# Fitting a nanobody to ribosomal protein uL30

How does a binder hold a surface made of a lysine-rich helix and a glycine-rich loop? Lysines combine a positive tip with a greasy stem, while glycines offer only backbone, so charge, shape and hydrogen bonding all need weighing. This is the problem posed by a site on the large ribosomal subunit protein uL30 from the DPANN group of archaea.

The target sequence, which may be one domain of the protein: MEQTKQLQKEENVALVVIRVRGEVGLHQDTKRTFDMLRLRKKHACVVVNFSNAKSMIKKIKDFTTFGEIDKETLVKLLRTRGRIAGNTPLTEEFLKAKTKYDFEEFADAILEGKISFNDVPGLKPFFRLQPPKGGFERAGIKRGYGQGGVLGYRAKDINKLLGKMI

The starting binder, a nanobody of 112 residues: EVQLVESGGGLVQAGGSLRLSCVASGITISNHELAWYRQPPGNERDWVATIKGGSTYYADSVKGRFTVSRDNAKNTLYLQMNSLEPEDTATYYCWDHDELIWGQGTLVTVSS

Predicted complex (target, then binder):
Amino acid sequence: MEQTKQLQKEENVALVVIRVRGEVGLHQDTKRTFDMLRLRKKHACVVVNFSNAKSMIKKIKDFTTFGEIDKETLVKLLRTRGRIAGNTPLTEEFLKAKTKYDFEEFADAILEGKISFNDVPGLKPFFRLQPPKGGFERAGIKRGYGQGGVLGYRAKDINKLLGKMI
Amino acid sequence: EVQLVESGGGLVQAGGSLRLSCVASGITISNHELAWYRQPPGNERDWVATIKGGSTYYADSVKGRFTVSRDNAKNTLYLQMNSLEPEDTATYYCWDHDELIWGQGTLVTVSS
């Protein structure tokens, strides 16, 4: 039996938000929102709880793409792009010392809302990614996902894009 | 309270038609970017169609068969689905991109 009640609640959804536009001349609210989320550079991403971040996502939706991250992708993101203070790679040893979790268990806890990145001293709460292998969608980074472009909500297709950027 | 409520799903034979409705309450959707998504059984939620301003956009798999439209007076988004195929079987969700909200979905089953 599937746990459909959890899938239908926006409040319990972990999203990955990828900044895809750098931009000159941002409105002050947009710039402040990026700073609050630690999304300061193009091709950076964060993992957030939708209910906590909804209003902030609204302010940056024209500069980002986002969707529901799955466990497999989150584990890969942690293993390949996770960083701690001093910008050294996140290791399972560090994570176990701080949380008692390995990468798989930490990913589960993040997805379930039991822990956040900010709860782990020394862990950077953002990731820097590469440009996507094969590029972005043809309509480009100034058009919406539903228009054949990049911006905004793309549901679980975000995992395919993120996989090309790790 | 802000809600999107889909209706109009059901069982239909291949080649048939259905019209789905998504009624918004607690907000006015007249200037919003709105979309339909669908989730086939056991699969991921896929984009179907978007309406923004006076423009409409469609996934390749539904072009020519589906039409998205909006009635601002009734605060309602529609999806007209023609020439339905078994592959169109899914739960269809209404999405308001400005508010970042979903409806609960309506099931469409297309039998061969």
């Amino acid at each position: 039996m599937e746990q459909t009640k959890q899938l239908q609640k926006e409040e319990n959804v972990a999203l990955v938000v990828i900044r895809v536009r750098g931009e000159v001349g941002l409105h002050q609210d947009t710039k402040r929102t990026f700073d609050m989320l630690r999304l300061r550079k193009k091709h950076a991403c964060v993992v957030v709880n939708f209910s906590n971040a909804k209003s902030m996502i609204k302010k940056i939706k024209d500069f980002t793409t986002f969707g529901e991250i799955d466990k497999e992708t989150l584990v890969k993101l942690l293993r390949t792009r996770g960083r701690i203070a001093g910008n050294t790679p996140l290791t399972e040893e560090f994570l176990k010392a701080k949380t008692k979790y390995d990468f798989e268990e930490f990913a589960d806890a993040i997805l379930e809302g039991k822990i956040s990145f900010n709860d782990v001293p020394g862990l950077k709460p953002f990731f820097r990614l590469q440009p996507p292998k094969g590029g972005f969608e043809r309509a480009g980074i100034k058009r919406g996902y539903g228009q054949g472009g990049v911006l905004g909500y793309r549901a679980k297709d975000i995992n395919k894009l993120l996989g090309k950027m790790i | 309270e802000v809600q999107l409520v889909e209706s109009g799903g059901g069982l239909v034979q291949a080649g048939g038609s259905l019209r789905l409705s998504c009624v918004a309450s607690g907000i006015t959707i007249s200037n919003h970017e709105l979309a339909w998504y669908r989730q086939p059984p056991g699969n991921e939620r896929d984009w179907v169609a978007t309406i923004k301003g006076g423009s409409t956009y469609y996934a390749d798999s539904v072009k020519g068969r589906f039409t998205v439209s909006r009635d601002n007076a009734k605060n309602t988004l529609y999806l007209q689905m023609n020439s339905l195929e078994p592959e169109d079987t899914a739960t269809y969700y209404c999405w308001d991109h400005d508010e970042l909200i979903w409806g609960q979905g309506t099931l469409v089953t297309v039998s061969s």

All structures and outcomes described here are computed predictions, and none comes from an experiment. Residues are numbered sequentially along each chain, not by an antibody scheme.

At the start, the binder's CDR3 loop meets the target helix bearing F50, K54, I57 and K58. Binder Y37, W95, H97 and W102 gather around target Y153, while binder W47 and Y57 lie against target G146 and Q147, respectively, in the glycine-rich loop. Each trial makes one replacement in the parent, meaning the best binder so far.

Trial 1. What happens when G54D puts an acidic side chain into CDR2? Prediction: The variant performs about the same as the parent in silico. Neither glycine nor aspartate keeps a contact with the target, so the new charge seems to have nothing to act on. The parent stays.

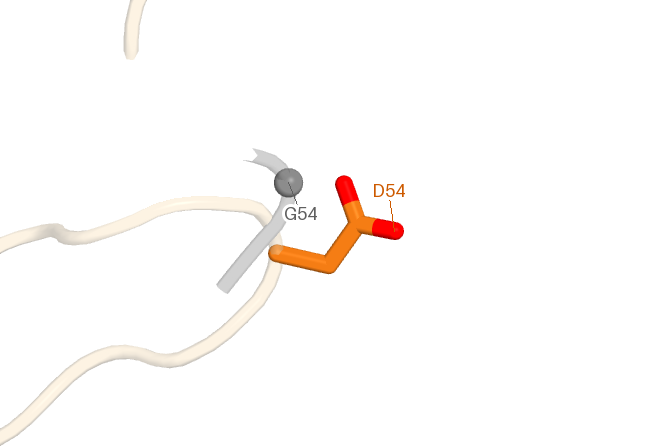
G54D, with the old side chain in gray and the new in orange; target residues, blue in these close-ups, are too distant to be drawn here. Dashes in these pictures mark polar contacts in a single prediction; a bond that most other predictions lack is treated as absent in the text.

Trial 2. How does E33Y, exchanging an acid in CDR1 for an aromatic ring, fare? Prediction: It gives a better predicted binder. The glutamate has no stable partner, whereas tyrosine rests on target G144 and hydrogen bonds to the backbone of target G146. Glycines leave the main chain exposed, which plausibly suits a flat ring with a polar tip. The pose also shifts, bringing binder Y37 against target A155 and binder R45 into a salt bridge with target E10. E33Y is carried forward.

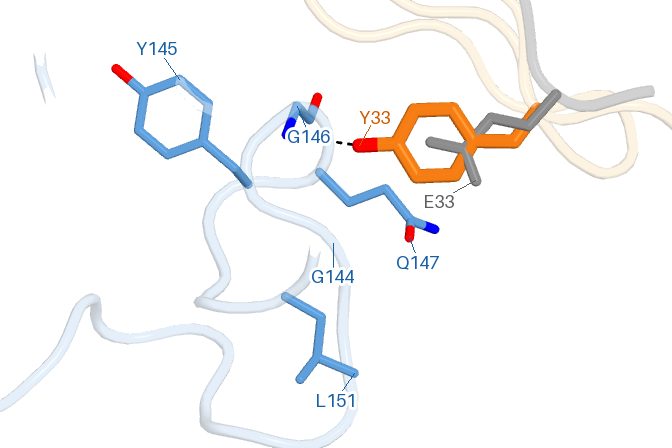
E33Y beside target G144, Y145, G146, Q147 and L151.

Trial 3. What follows from D98S, which leaves a small, neutral side chain in CDR3? Prediction: The variant underperforms the parent in silico and is set aside. Both aspartate and serine only graze target K58 and K61, so the local contacts do not explain the decline. The binder does move, and its R45 loses the salt bridge to target E10.

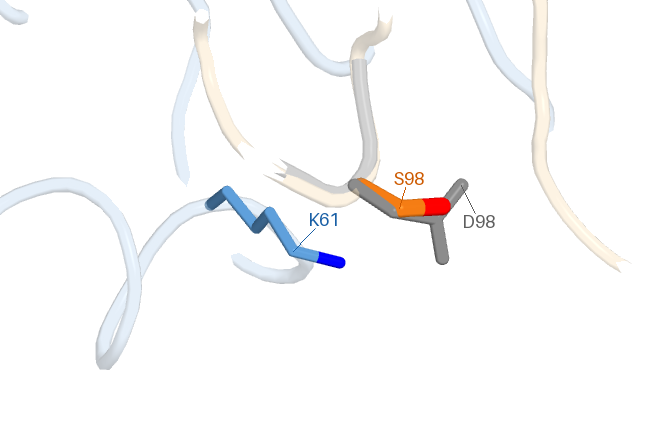
D98S with target K61.

Trial 4. What does T50H, introducing an imidazole ring in CDR2, do? Prediction: The result is a far poorer predicted binder. Threonine sits against target G146 and hydrogen bonds to its backbone, but with histidine the nanobody cannot be placed reliably. The ring is probably too bulky for so close an approach to the loop. Binder T50 stays.

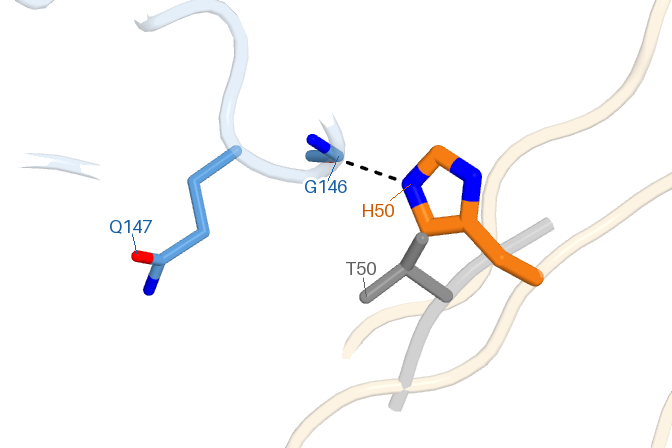
T50H with target G146 and Q147.

Trial 5. How does reversing a charge with D98R compare with the parent? Prediction: The two are roughly level in silico, and the parent stays. Arginine, like aspartate, only brushes target K58 and K61. Elsewhere, binder D46 meets target K156, and binder H97 trades contact with target F66 and G152 for a hydrogen bond to target D62. Since arginine is tolerated where serine is not, a simple need for negative charge cannot explain this position.

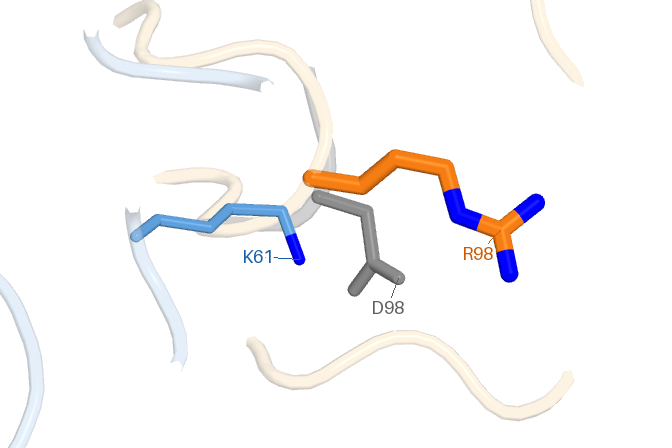
D98R with target K61.

Trial 6. What comes of K52R, which exchanges one basic residue for another in CDR2? Prediction: Predicted binding is essentially unchanged. Lysine scarcely reaches target Q147, while arginine hydrogen bonds to it, and the salt bridge from binder R45 to target E10 disappears. The new bond brings no net advantage, so the replacement is not kept.

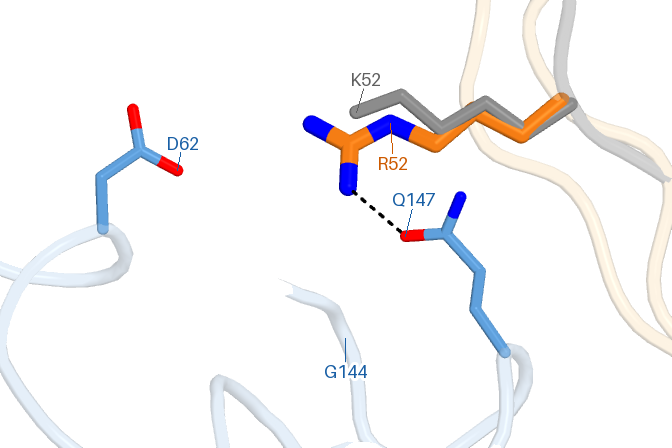
K52R with target D62, G144 and Q147.

Trial 7. What if L100G removes a side chain from CDR3? Prediction: This variant underperforms by a wide margin in silico and is dropped. Leucine nestles among target F50, K54, I57 and K58, and its backbone hydrogen bonds to that K54. With glycine, no dependable binding arrangement emerges. The target's phenylalanine, isoleucine and lysine stems likely form a greasy patch that needs a nonpolar partner.

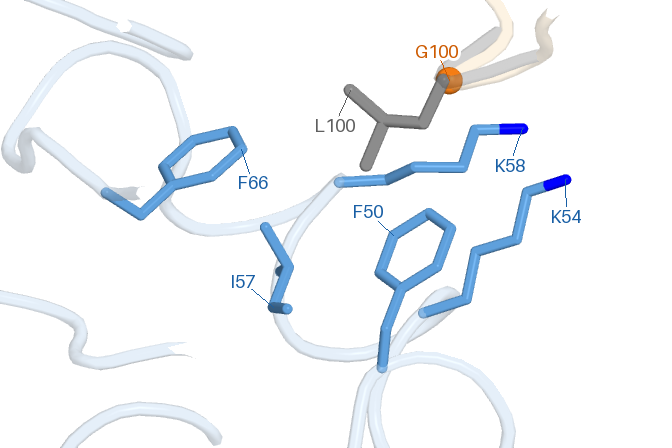
L100G laid onto the parent's pose, with target F50, K54, I57, K58 and F66.

Trial 8. How does the design respond when Y33A trims the CDR1 ring to a methyl group? Prediction: It becomes a poorer predicted binder, so tyrosine stays. Alanine keeps neither the packing on target G144 nor the bond to the backbone of target G146, presumably because it is too short. In the shifted pose, binder D98 gains a salt bridge to target K61, but binder Y37 leaves target A155 and binder H97 leaves target F66 and G152.

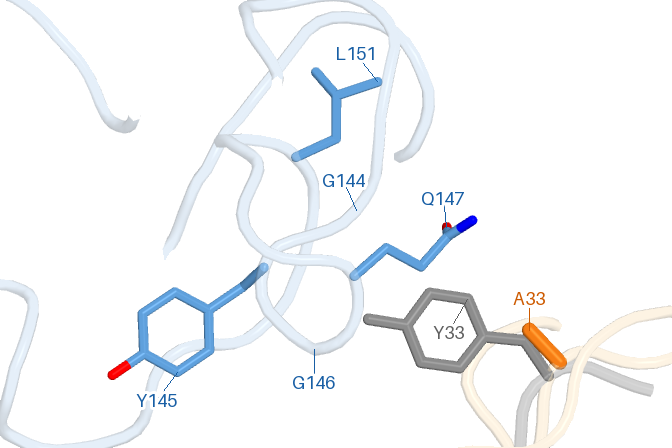
Y33A beside target G144, Y145, G146, Q147 and L151.

Trial 9. What about Y33K, with a long, positively charged side chain at the same position? Prediction: Lysine underperforms tyrosine in silico and is not kept. It skims target G144 through Q147 and L151 without reproducing tyrosine's packing or backbone hydrogen bond. Reach alone appears insufficient, perhaps because a flexible chain offers the loop no flat face.

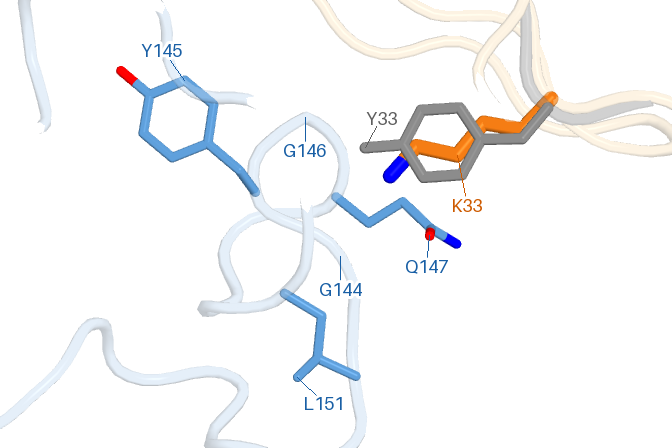
Y33K beside target G144, Y145, G146, Q147 and L151.

Trial 10. What is the effect of K52Q, which turns a positive side chain into a neutral amide? Prediction: The variant is a poorer predicted binder, and lysine stays. Glutamine turns a glancing contact with target Q147 into a hydrogen bond, while binder R45 parts from target E10. Arginine produces the same changes without a penalty, so these contacts do not account for the result. One possibility is that positive charge helps at this position.

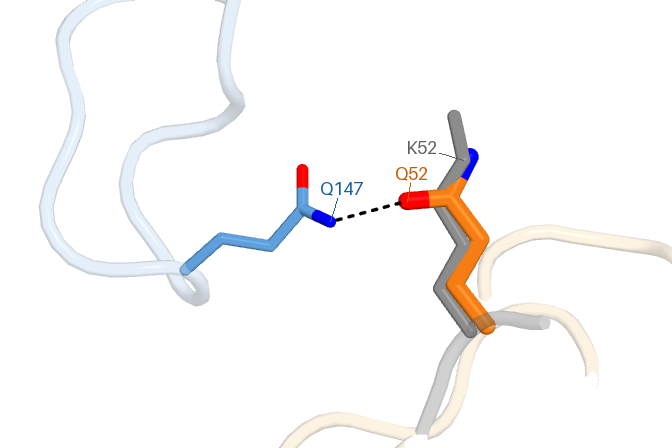
K52Q with target Q147.

Trial 11. Where does Y57V, a change from aromatic to small and branched in CDR2, leave the design? Prediction: It underperforms the parent severely in silico. Tyrosine covers target G146 and Q147 and hydrogen bonds to target R143, whereas the valine variant finds no convincing position on the target. Valine probably lacks both the breadth and the polar tip to serve this stretch of loop. Binder Y57 is retained.

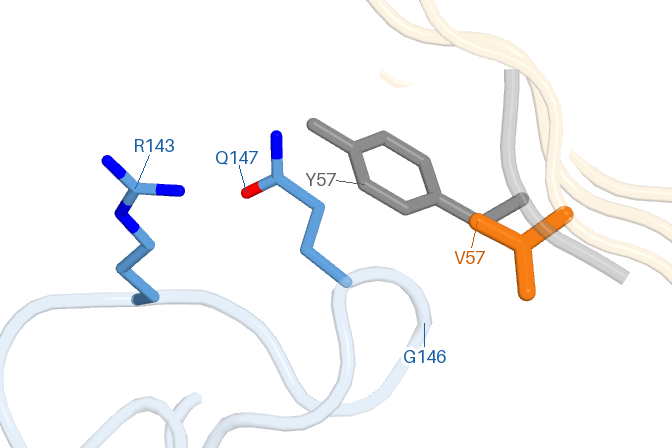
Y57V with target R143, G146 and Q147.

Trial 12. What happens when I101Q makes a CDR3 side chain polar? Prediction: Variant and parent are comparable predicted binders, and the parent stays. Isoleucine makes only marginal contact with target K54, while glutamine hydrogen bonds to it. The link between binder R45 and target E10 is lost. A bond to a flexible lysine may be worth little when water can satisfy both partners.

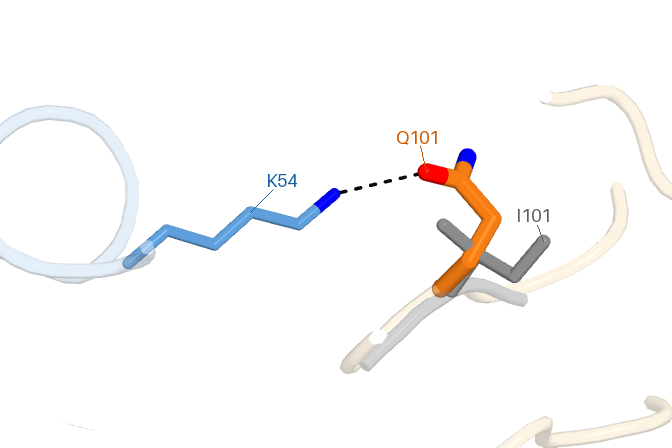
I101Q with target K54.

Trial 13. How does H97E, placing a carboxylate in CDR3, turn out? Prediction: It outperforms the parent in silico. Histidine lies against target K61, F66 and G152. Glutamate keeps only the G152 contact but adds a hydrogen bond to the backbone of target Y153. A carboxylate is a good acceptor for a backbone NH, which may explain the gain. Binder Y33 also picks up target Q147, and binder W102 meets target L7, although binder R45 loses target E10. H97E joins E33Y in the new parent.

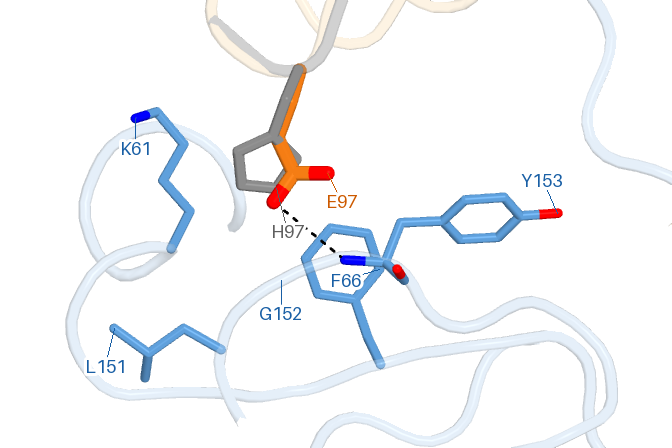
H97E with target K61, F66, L151, G152 and Y153.

Trial 14. What does E99L, an exchange of acid for hydrocarbon in CDR3, bring? Prediction: There is little difference in silico, and the parent stands. Glutamate forms a salt bridge with target K58, whereas leucine hardly reaches target K54 and K58. Elsewhere, binder E97 loses its packing on target G152, and binder E44 approaches the similarly charged target D70. The salt bridge appears dispensable.

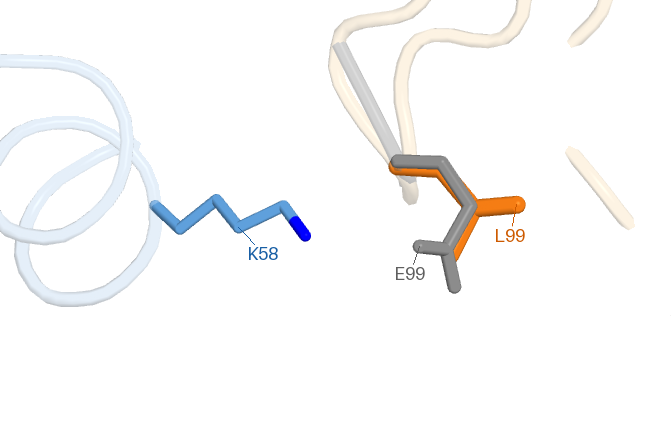
E99L with target K58.

Trial 15. What if Y33F removes just the hydroxyl from the CDR1 tyrosine? Prediction: Phenylalanine makes a poorer predicted binder, so tyrosine is kept. The ring still rests on target G144 and Q147, but the hydrogen bond to the backbone of target G146 is gone. With no other contact changing, this comparison suggests that the hydroxyl itself contributes.

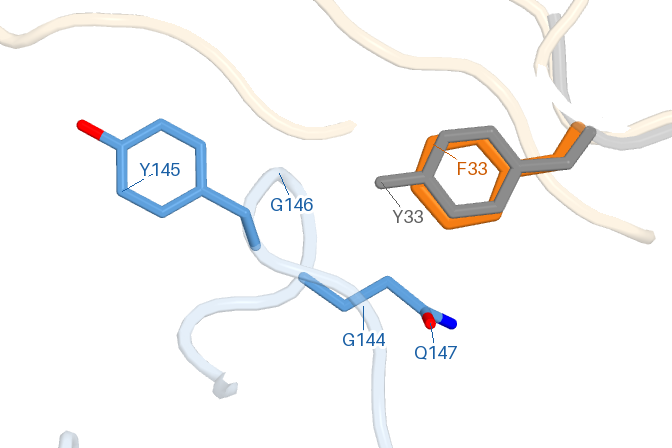
Y33F beside target G144, Y145, G146 and Q147.

Trial 16. How does shortening a CDR3 acid with E99D play out? Prediction: The variant roughly matches the parent in silico and is not adopted. Aspartate preserves the salt bridge to target K58, while binder E44 nears the like-charged target D70 and binder W102 loses target L7. Taken with the leucine result, this points to a tolerant position.

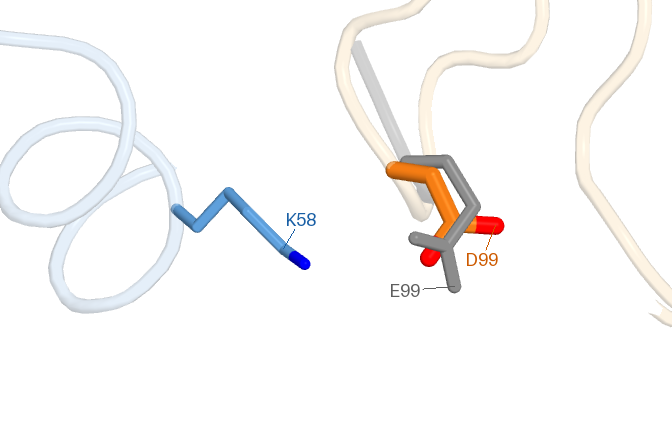
E99D with target K58.

Trial 17. What results when I101Y adds an aromatic ring to CDR3? Prediction: Predicted binding stays about the same, and so the parent remains. Tyrosine lies against target K54, which isoleucine only grazes, while binder W102 loses contact with target L7. Neither packing nor hydrogen bonding to that lysine from this position yields a net gain.

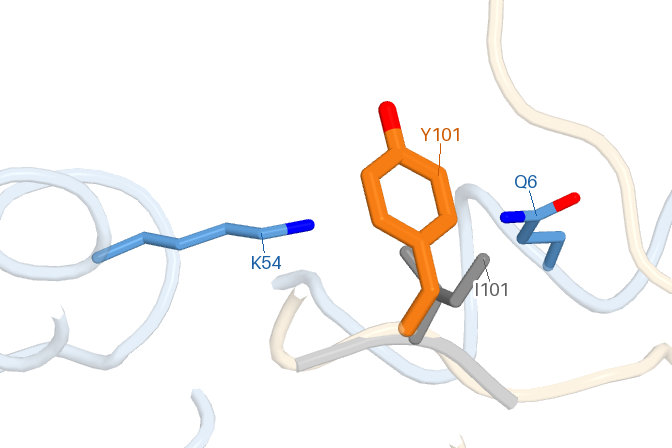
I101Y with target Q6 and K54.

Trial 18. What does L100E do, swapping hydrocarbon for acid in CDR3? Prediction: It produces a much poorer predicted binder and is discarded. Leucine contacts target F50, K54, I57, K58 and F66 and makes a backbone hydrogen bond to that K54, while the glutamate variant has no trustworthy modelled pose. Despite the nearby lysines, the likely cost is burying a charge against nonpolar side chains. As with glycine, the patch loses its hydrophobic partner.

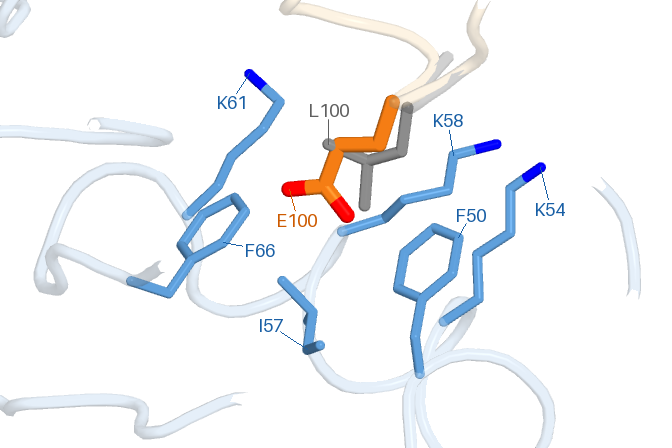
L100E laid onto the parent's pose, with target F50, K54, I57, K58, K61 and F66.

The best design overall carries E33Y and H97E. It is a far better predicted binder than the starting nanobody, and its interface is modelled with confidence.

Its sequence: EVQLVESGGGLVQAGGSLRLSCVASGITISNHYLAWYRQPPGNERDWVATIKGGSTYYADSVKGRFTVSRDNAKNTLYLQMNSLEPEDTATYYCWDEDELIWGQGTLVTVSS

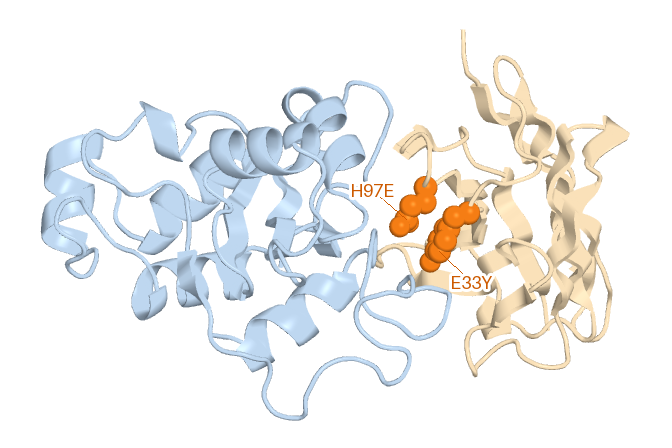
The whole final complex, with the target in pale blue, the binder in pale orange and the side chains changed by E33Y and H97E as orange spheres.

What does this target want from a binder? The predictions favor side chains that engage the exposed backbone of its glycine-rich loop. Binder position 33 does best with tyrosine, whose ring lies on target G144 and Q147 and whose hydroxyl bonds to the backbone of target G146. Binder position 97 prefers glutamate to histidine, apparently to reach the backbone of target Y153. A compact threonine at binder position 50 and a broad tyrosine at 57 complete the hold around target G146. Binder Y37, W95 and W102 surround target Y153, although no trial tests them.

On the helix, the predictions favor a hydrophobic anchor, leucine at binder position 100, seated among target F50, I57, F66 and the lysine stems. Binder positions 54, 99 and 101 tolerate the replacements tried, and extra hydrogen bonds from binder positions 52 and 101 bring no predicted benefit.

The changes most worth avoiding are emptying or charging binder position 100, putting a bulky ring at 50 and shrinking 57. Smaller predicted penalties come from giving up tyrosine at binder position 33, even for phenylalanine, and from glutamine at 52 or serine at 98.